# Substitutions in a minibinder against a Chryseobacterium DUF7674 protein

The target is a DUF7674 domain-containing protein from Chryseobacterium.

Target sequence: MEKELILNLFNRIPDFKTKFDLDDDDPLFIVFGGLGTYIEELHNSKYKIVKYNIKSATIKNDQDILNIIFNYLSEIFNNDDQEIHNLINVSVWEVIPTLKHGYVIAKDFMSDLMYSEFLKNYPYENHKNDWDNENYYSEEELRRIFEPDSADL

Starting binder sequence: SEKEKKKKGLRKFRDFLKNNPDATLEEVAREFFKNVMGKLSIEEVKEFFKIFKKIIKKAGGPNAFSDLSPEDRKELLQELIDLADKLLKE

Co-folded model of the target and the binder:
Amino acid sequence: MEKELILNLFNRIPDFKTKFDLDDDDPLFIVFGGLGTYIEELHNSKYKIVKYNIKSATIKNDQDILNIIFNYLSEIFNNDDQEIHNLINVSVWEVIPTLKHGYVIAKDFMSDLMYSEFLKNYPYENHKNDWDNENYYSEEELRRIFEPDSADL
Amino acid sequence: SEKEKKKKGLRKFRDFLKNNPDATLEEVAREFFKNVMGKLSIEEVKEFFKIFKKIIKKAGGPNAFSDLSPEDRKELLQELIDLADKLLKE
Repeated sequence: MEKELILNLFNRIPDFKTKFDLDDDDPLFIVFGGLGTYIEELHNSKYKIVKYNIKSATIKNDQDILNIIFNYLSEIFNNDDQEIHNLINVSVWEVIPTLKHGYVIAKDFMSDLMYSEFLKNYPYENHKNDWDNENYYSEEELRRIFEPDSADL
Repeated sequence: SEKEKKKKGLRKFRDFLKNNPDATLEEVAREFFKNVMGKLSIEEVKEFFKIFKKIIKKAGGPNAFSDLSPEDRKELLQELIDLADKLLKE
């Protein structure tokens, strides 16, 4: 089961395996740790984040890759496996509130089910301005974070 | 600053390893994700992953780590402590 999950992920995003020097027989927590790190890099590429006075690398197709990642996570999340839920929590969900635009990423890329569960575990009010004032969301972003899923915008 | 946040996380992880000799490898990984991973470059994350893989290989598998003596577990985790200390000195 873990091996099938890993191989499926590598098939969807071949560059991820190479970028993180991952093996088919690595344990799931290593692979998902790499996935959480990749989400941060994709976020930083998308929003052109400057960290340590160094501009983040530009990743081509960062939005498409984010879609692939979160579709994969949504599929395995829907299987209602508690161990998978716990692993997604510690390796992916804990990273999202630390990102300047993390709640927008969550809203835009998570399925409705995942986003609802994410907000229960990581309420925006408990994590806004976490780490520094640069996690300040625009009024438009705040409206998007809290909009119902069926919006025809 | 971002550098101070990174150092604070590294100190928390290192101290966890020193203070929790009975931690499972899963608990160690959870502390790494919580305190450190989001503050590191990809290259730094890969260095930590290489050490995790070495620990698993020397232990005889991801599930074999908990079966080692406390002294053997502590010795294997020392490479994680050493890397954290190296990054704290930058």

Nothing here is measured in a laboratory: the structures and outcomes are all computed predictions.

## Helix 3 and the end of helix 2

Round 1 makes K46W in binder helix 3, and predicted affinity decreases relative to the starting design, which serves as the baseline. The lysine lies against target F20 and hydrogen-bonds to the backbone of target K19. The model cannot place the variant reliably, but a rigid indole is probably a poor substitute for a flexible chain whose amine can reach that backbone.

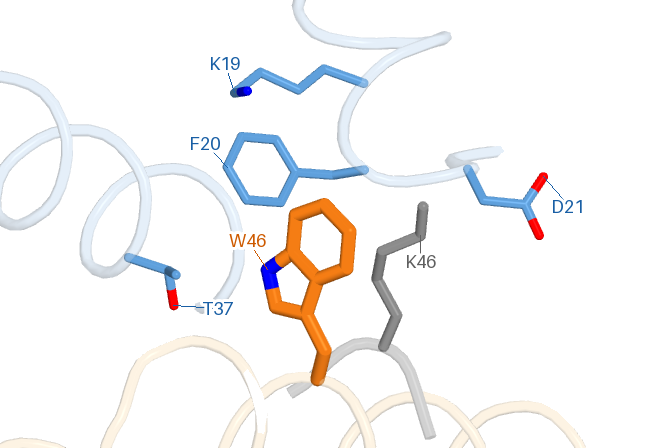
K46W near target K19, F20, D21 and T37, with the old side chain in gray, the new one in orange and target residues in blue. Each close-up shows one of several predicted models, with close polar atoms joined by dashes; the text follows the consensus of the predictions, so the two can differ.

In round 2, V45D in the same helix gives a large predicted loss. The valine rests on target T37, and no dependable binding arrangement emerges with aspartate. The likely cost is that of shielding a charged group from water where a small nonpolar one fits.

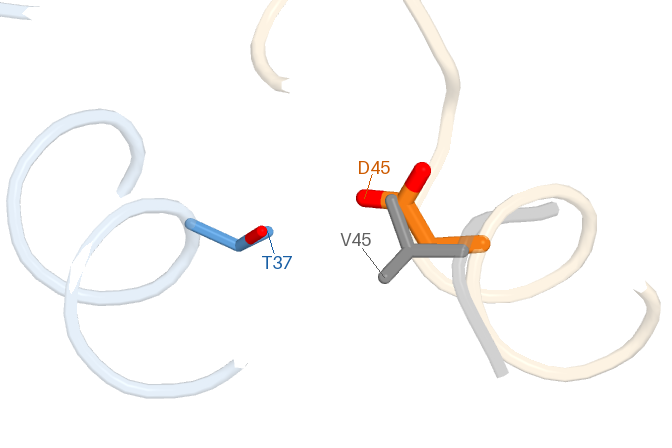
V45D beside target T37, with the variant laid onto the earlier design's pose.

Round 3 spreads K6R/K39Y/I42K over helices 1, 2 and 3, and is computed to be unfavorable. Binder R6 meets target Y52 more fully than the lysine does, but position 39 exchanges its contact with target W131 for glancing ones with K51 and T98. Binder K5 also loses its hydrogen bond to the W131 backbone. Binder K42 keeps the isoleucine's target neighbors, K19, F20 and E41, while bringing a positive charge close to K19. That repulsion may contribute, although it is not tested separately.

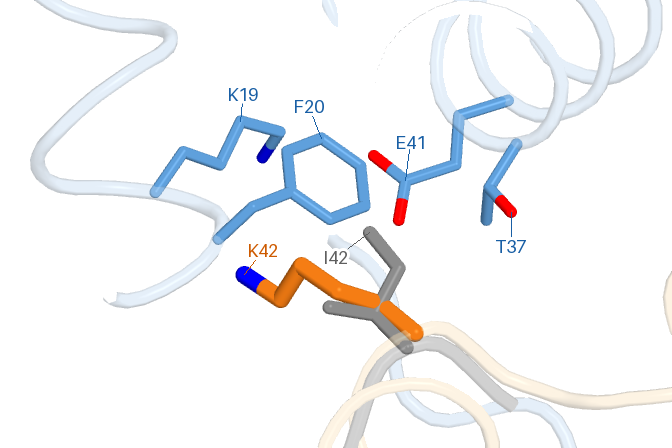
I42K among target K19, F20, T37 and E41.

Round 4 pairs K46D/I56F in helix 3, and the design is less likely to bind, by the model. In the baseline, binder K46 engages target K19 and F20, while binder I56 sits against target P27 and F29. The variant's contacts are uncertain. Aspartate cannot donate the lysine's hydrogen bond, and phenylalanine may fit its site poorly, so either could be responsible.

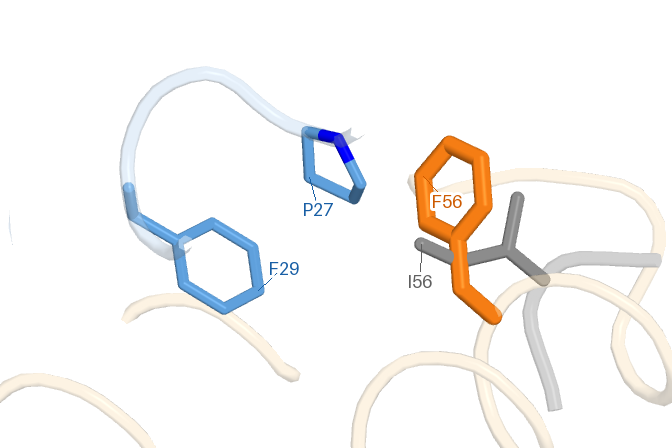
I56F next to target P27 and F29.

With F49G in round 5, predicted affinity decreases sharply. From the middle of helix 3, the phenylalanine covers target I30, G33 and G34, where the glycines leave room for a ring to approach the target helix closely. The variant has no well-defined placement. Removing the ring probably leaves a gap, and glycine may also destabilize the binder's helix.

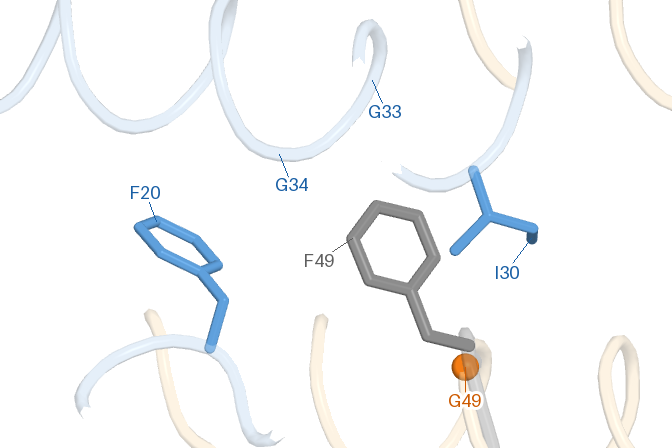
F49G with target F20, I30, G33 and G34, the variant superimposed on the earlier design's pose.

Round 6 introduces G38P near the end of helix 2, and predicted affinity is essentially unchanged. Both residues only graze target E40 and K51, with proline also brushing V95. Binder K5 lets go of target W131, and binder V45 of target T37, at no evident net cost. This suggests that V45D suffers from more than a missing contact. The starting design remains the baseline.

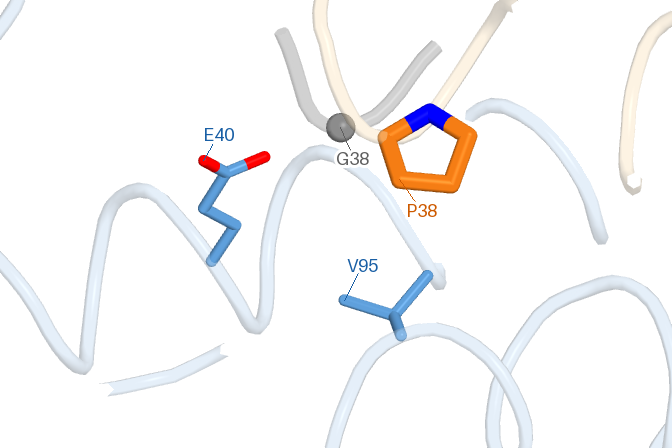
G38P near target E40 and V95.

## The aromatic center and its flanks

Round 7 combines F33W/I42K/F49T and is computed to be strongly unfavorable. In the baseline, binder F33 reaches from helix 2 to target F29, G33, V90 and S91, adjoining the patch under binder F49, while binder I42 lies by target K19, F20 and E41. The variant yields no trustworthy complex. Losing the ring at 49 is a plausible cause, given round 5, but the bulkier residue at 33 and the charge at 42 may also count.

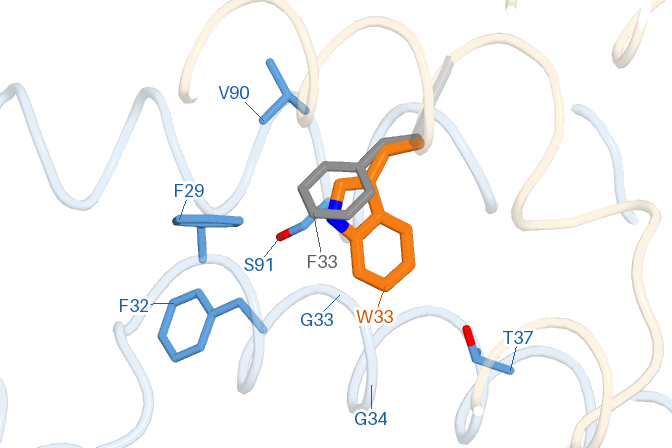
F33W overlaid on the earlier design's pose, with target residues including F29, G33, V90 and S91.

E2L/K34Q/F52W, in round 8, brings a predicted loss. In helix 1, binder L2 removes a negative charge near target D132 and contacts target K51 and W131 as well as Y52. Binder position 34 stays at the fringe of target E94, and binder W52 keeps the phenylalanine's partners, target F29 and I30. Elsewhere, binder K5 loses its hydrogen bond to target W131, and binder I42 and I56 part from target K19 and F29, respectively. The larger ring may disturb nearby packing, but the substitutions cannot be judged individually.

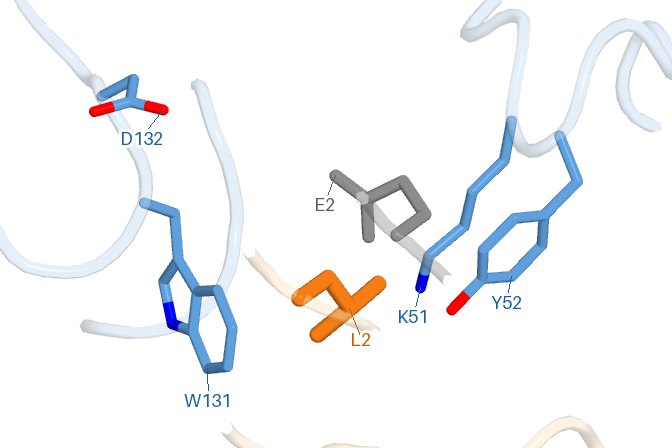
E2L with target K51, Y52, W131 and D132.

Round 9 places F52I/K53E in helix 3, leaving the design far less likely to bind, by the model. Binder F52 normally leans on target F29 and I30. Binder K53 faces an acidic target loop, forming salt bridges with D23 and D26 and a hydrogen bond to the backbone of D21. No reliable arrangement is found for the variant. Glutamate would be expected to repel this loop, and the smaller residue at 52 may add to the cost.

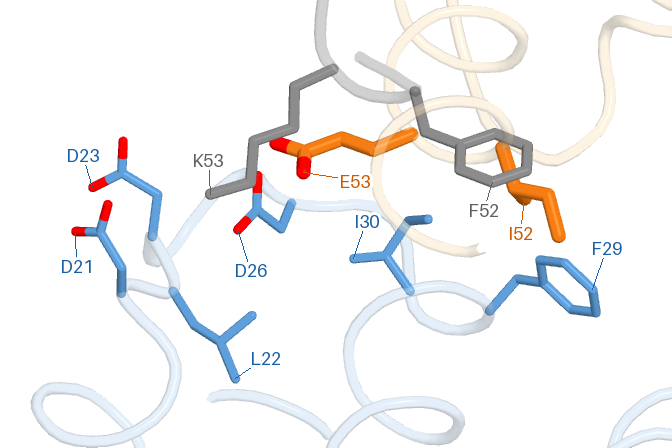
F52I and K53E with target D21, L22, D23, D26, F29 and I30.

In round 10, K39Y/S41T produces a predicted gain. At the end of helix 2, binder K39 lies on target W131, whereas Y39 settles against target T98. Binder position 41, in the following loop, makes no lasting target contact as either residue. The hydrogen bond from binder K5 to target W131 disappears, as does the contact of binder M37 with target G33, so the contacts do not readily explain the gain. K39Y also appears in the unfavorable round 3 and cannot be credited alone. Both substitutions are carried forward in the new baseline.

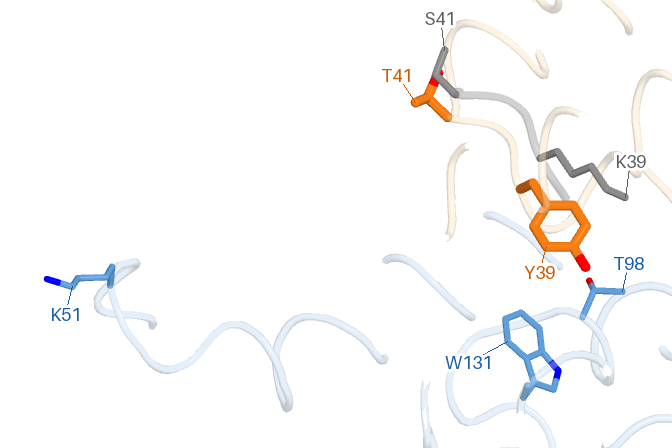
K39Y and S41T with target K51, T98 and W131.

Round 11 adds E2W/K53L/I56F to this baseline, and predicted affinity decreases greatly. Binder E2 is by now only marginally in contact, while W2 lies against target K51, Y52 and W131 and hydrogen-bonds through its backbone to target D132. Binder L53 touches target P27 and I30 but cannot keep the salt bridge to D26, and binder F56 retains target P27 while losing F29. The whole binder shifts, rearranging the contacts of helix 2. The added packing in helix 1 apparently fails to offset these changes, among which the lost salt bridge is a reasonable suspect.

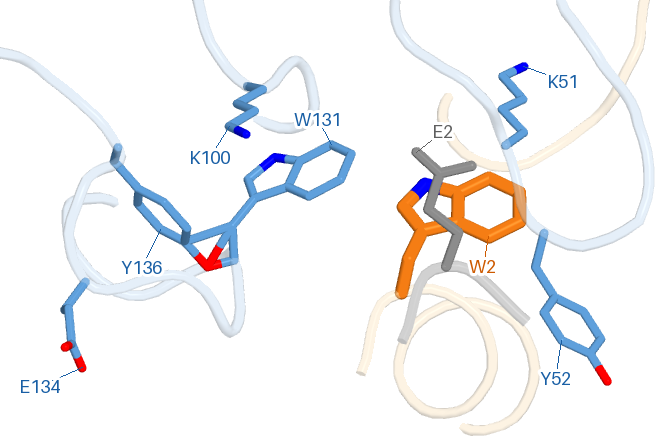
E2W among target K51, Y52, K100, W131, E134 and Y136.

## The face of helix 2 and its neighbors on helix 3

Round 12 tests R30Y in helix 2, which is computed to be unfavorable. Either side chain rests on target V90, so the visible differences lie elsewhere. Binder F33 withdraws from target E94 and V95, binder M37 moves from target G34 to G33 and S91, and binder F49 gains target G33. Arginine's flexibility or charge may suit this acidic target better, but the contacts offer no clear cause.

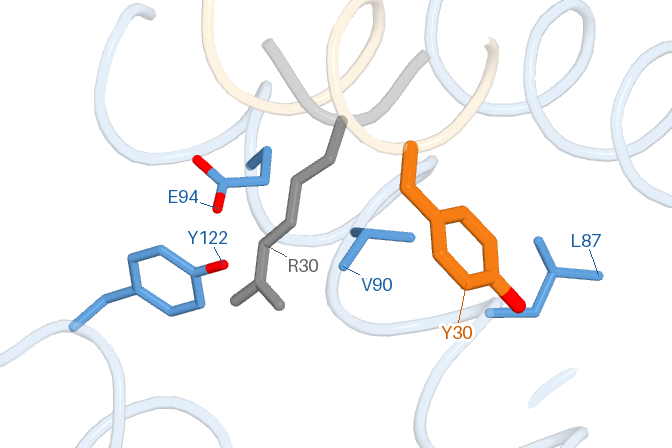
R30Y near target L87, V90, E94 and Y122.

A large predicted loss follows E26W in round 13. This glutamate, early in helix 2, only skims target N86 and V90, and the model does not settle on a placement for the variant. Such light contact hardly accounts for the effect. There may be too little room for tryptophan, or the glutamate may help stabilize the binder's own helix.

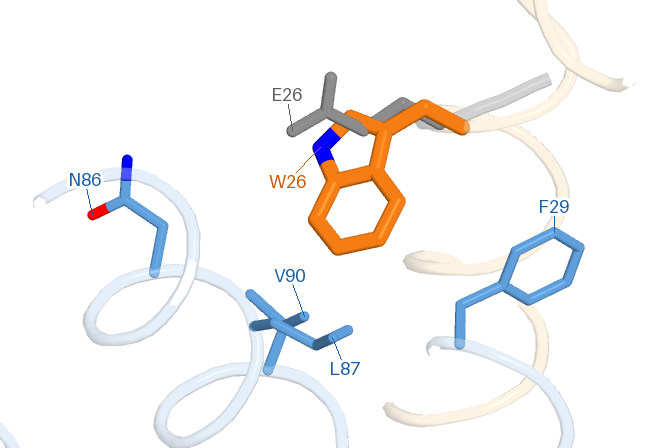
E26W with target F29, N86, L87 and V90.

Round 14 makes F33Q/F49W, and the pair is computed to be neutral. Binder F33 spans target F29, G33, V90, S91, E94 and V95, of which Q33 keeps only G33. Binder F49 contacts target I30 and G34, while W49 covers target F29, I30 and G33 and hydrogen-bonds to the I30 backbone. The backbone of binder M37 also gains a hydrogen bond to target T37. The larger ring at 49 may compensate for the one removed at 33. Neither substitution is kept.

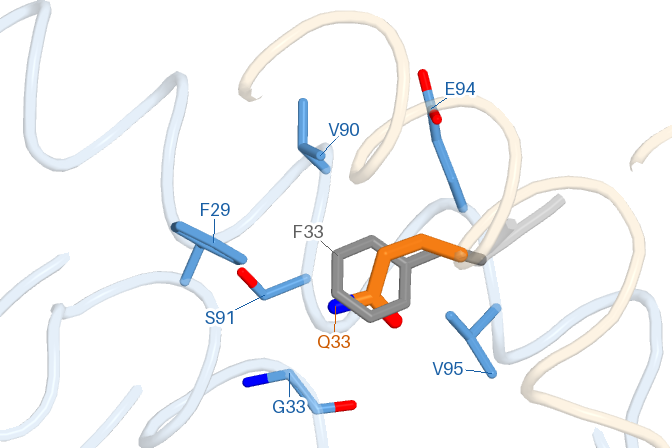
F33Q facing target F29, G33, V90, S91, E94 and V95.

With R30H/K53M in round 15, the design is much less likely to bind, by the model. In the baseline, binder R30 meets target V90, and binder K53 lies along target D26 and I30, forming a salt bridge with D26. The new contacts cannot be assigned with confidence. Methionine has much of lysine's length but no charge, which again points to a need for a cation at 53, although histidine at 30 may share responsibility.

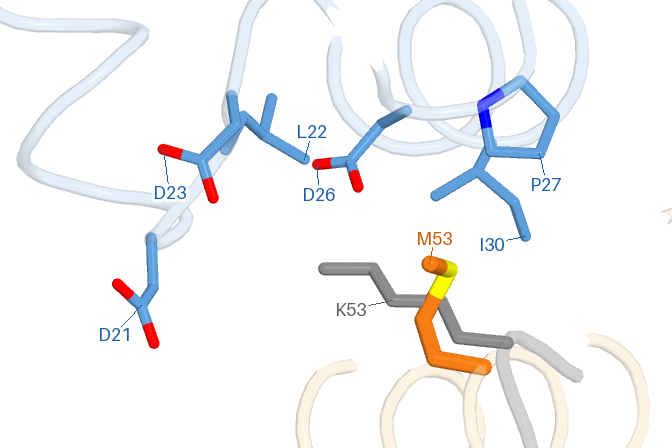
K53M beside target D21, L22, D23, D26, P27 and I30.

Round 16 introduces I42A at the start of helix 3, and predicted affinity decreases steeply. Isoleucine presses against target F20, whereas alanine scarcely reaches F20 or E41. Among other rearrangements, binder F33 and K34 lose contact with target E94, and binder K5 gains a salt bridge to target D132. Position 42 seems to need a side chain large enough to hold this end of the helix against the target.

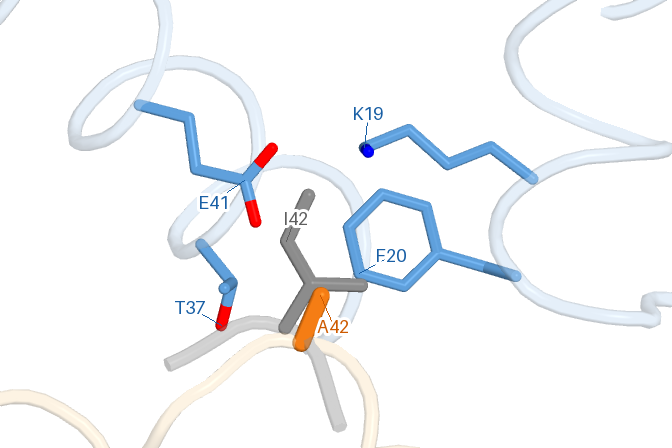
I42A with target K19, F20, T37 and E41.

In round 17, M37R in helix 2 is computed to be favorable. Methionine makes only packing contacts, with target G34 and V95. Arginine keeps V95, forms a salt bridge with target E94 and hydrogen-bonds to the backbones of target G33 and S91. Binder F33 gives up target E94 and V95, and binder K34 leaves E94, while binder F49 regains target G33 and binder K53 its salt bridge to target D23. Arginine probably suits the site because its aliphatic stem preserves packing while its charged tip satisfies several acceptors. M37R joins the baseline.

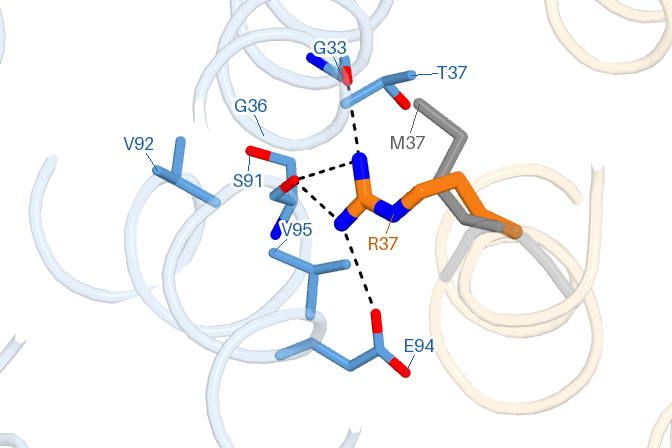
M37R among target G33, G36, T37, S91, V92, E94 and V95.

Round 18 combines A29Y/I42T/P62V, and predicted affinity increases. In helix 2, binder Y29 retains the alanine's contact with target F29 and extends to target L87. Binder T42 gives up the isoleucine's contacts with target K19 and T37, but stays against F20 and E41 and adds a hydrogen bond to E41. Unlike alanine, threonine appears large enough to preserve the packing there. In helix 4, binder V62 just brushes target P27 and F29, where proline has no consistent contact. The gain cannot be assigned to any one substitution, and all three are kept.

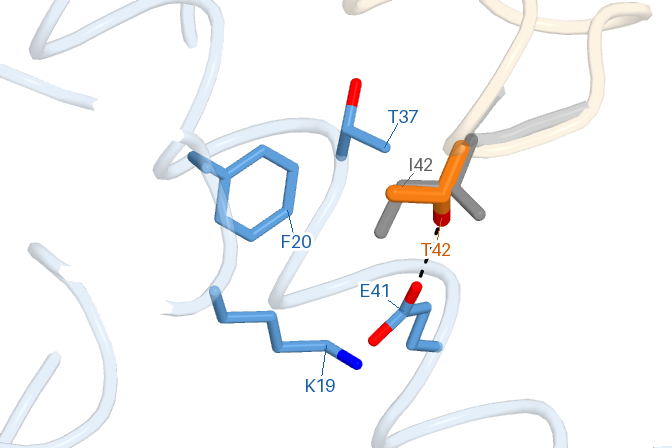
I42T next to target K19, F20, T37 and E41.

## The interface as a whole

The best design is that of round 18, which carries A29Y/M37R/K39Y/S41T/I42T/P62V. It shows a large predicted gain over the starting design, and its interface is modelled with confidence.

Final binder sequence: SEKEKKKKGLRKFRDFLKNNPDATLEEVYREFFKNVRGYLTTEEVKEFFKIFKKIIKKAGGVNAFSDLSPEDRKELLQELIDLADKLLKE

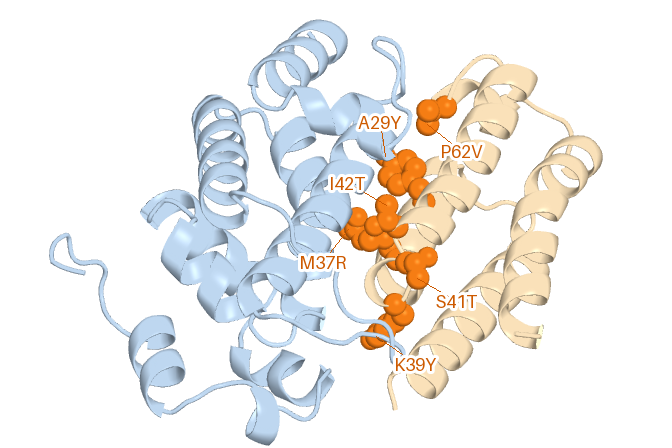
The final complex, with the target in pale blue, the binder in pale orange and the side chains that differ from the start as orange spheres.

The predictions favor a binder whose helices 2 and 3 lay a hydrophobic center over target F29, I30, G33 and G34 and the adjoining L87, V90 and S91. Binder position 49 calls for a large aromatic side chain, supported in the final design by Y29, F33, F52 and I56. Removal of the ring at 33 is tolerated in its only test, alongside tryptophan at 49.

Around this center, the predictions favor polar side chains matched to the target's acids and exposed backbone. Arginine at binder position 37, reaching target E94, G33 and S91, is the only gain isolated to one substitution. Lysines at binder positions 46 and 53 serve the target stretch from K19 to D26, and every replacement of K53 accompanies a large predicted loss, though always with other substitutions. Binder position 42 needs enough bulk to meet target F20, as isoleucine and threonine have. At the edge, binder Y39 ends up against target W131, with the backbone of binder residues 38 to 40 bonded to target K51 and Y52, but the evidence supports Y39 only together with T41.

The predictions disfavor shrinking binder position 49 to glycine or 42 to alanine, and placing an acid at 45 or, on less direct evidence, at 46 or 53. They also argue against adding aromatic bulk indiscriminately: E26W, R30Y and K46W each lower predicted affinity on their own.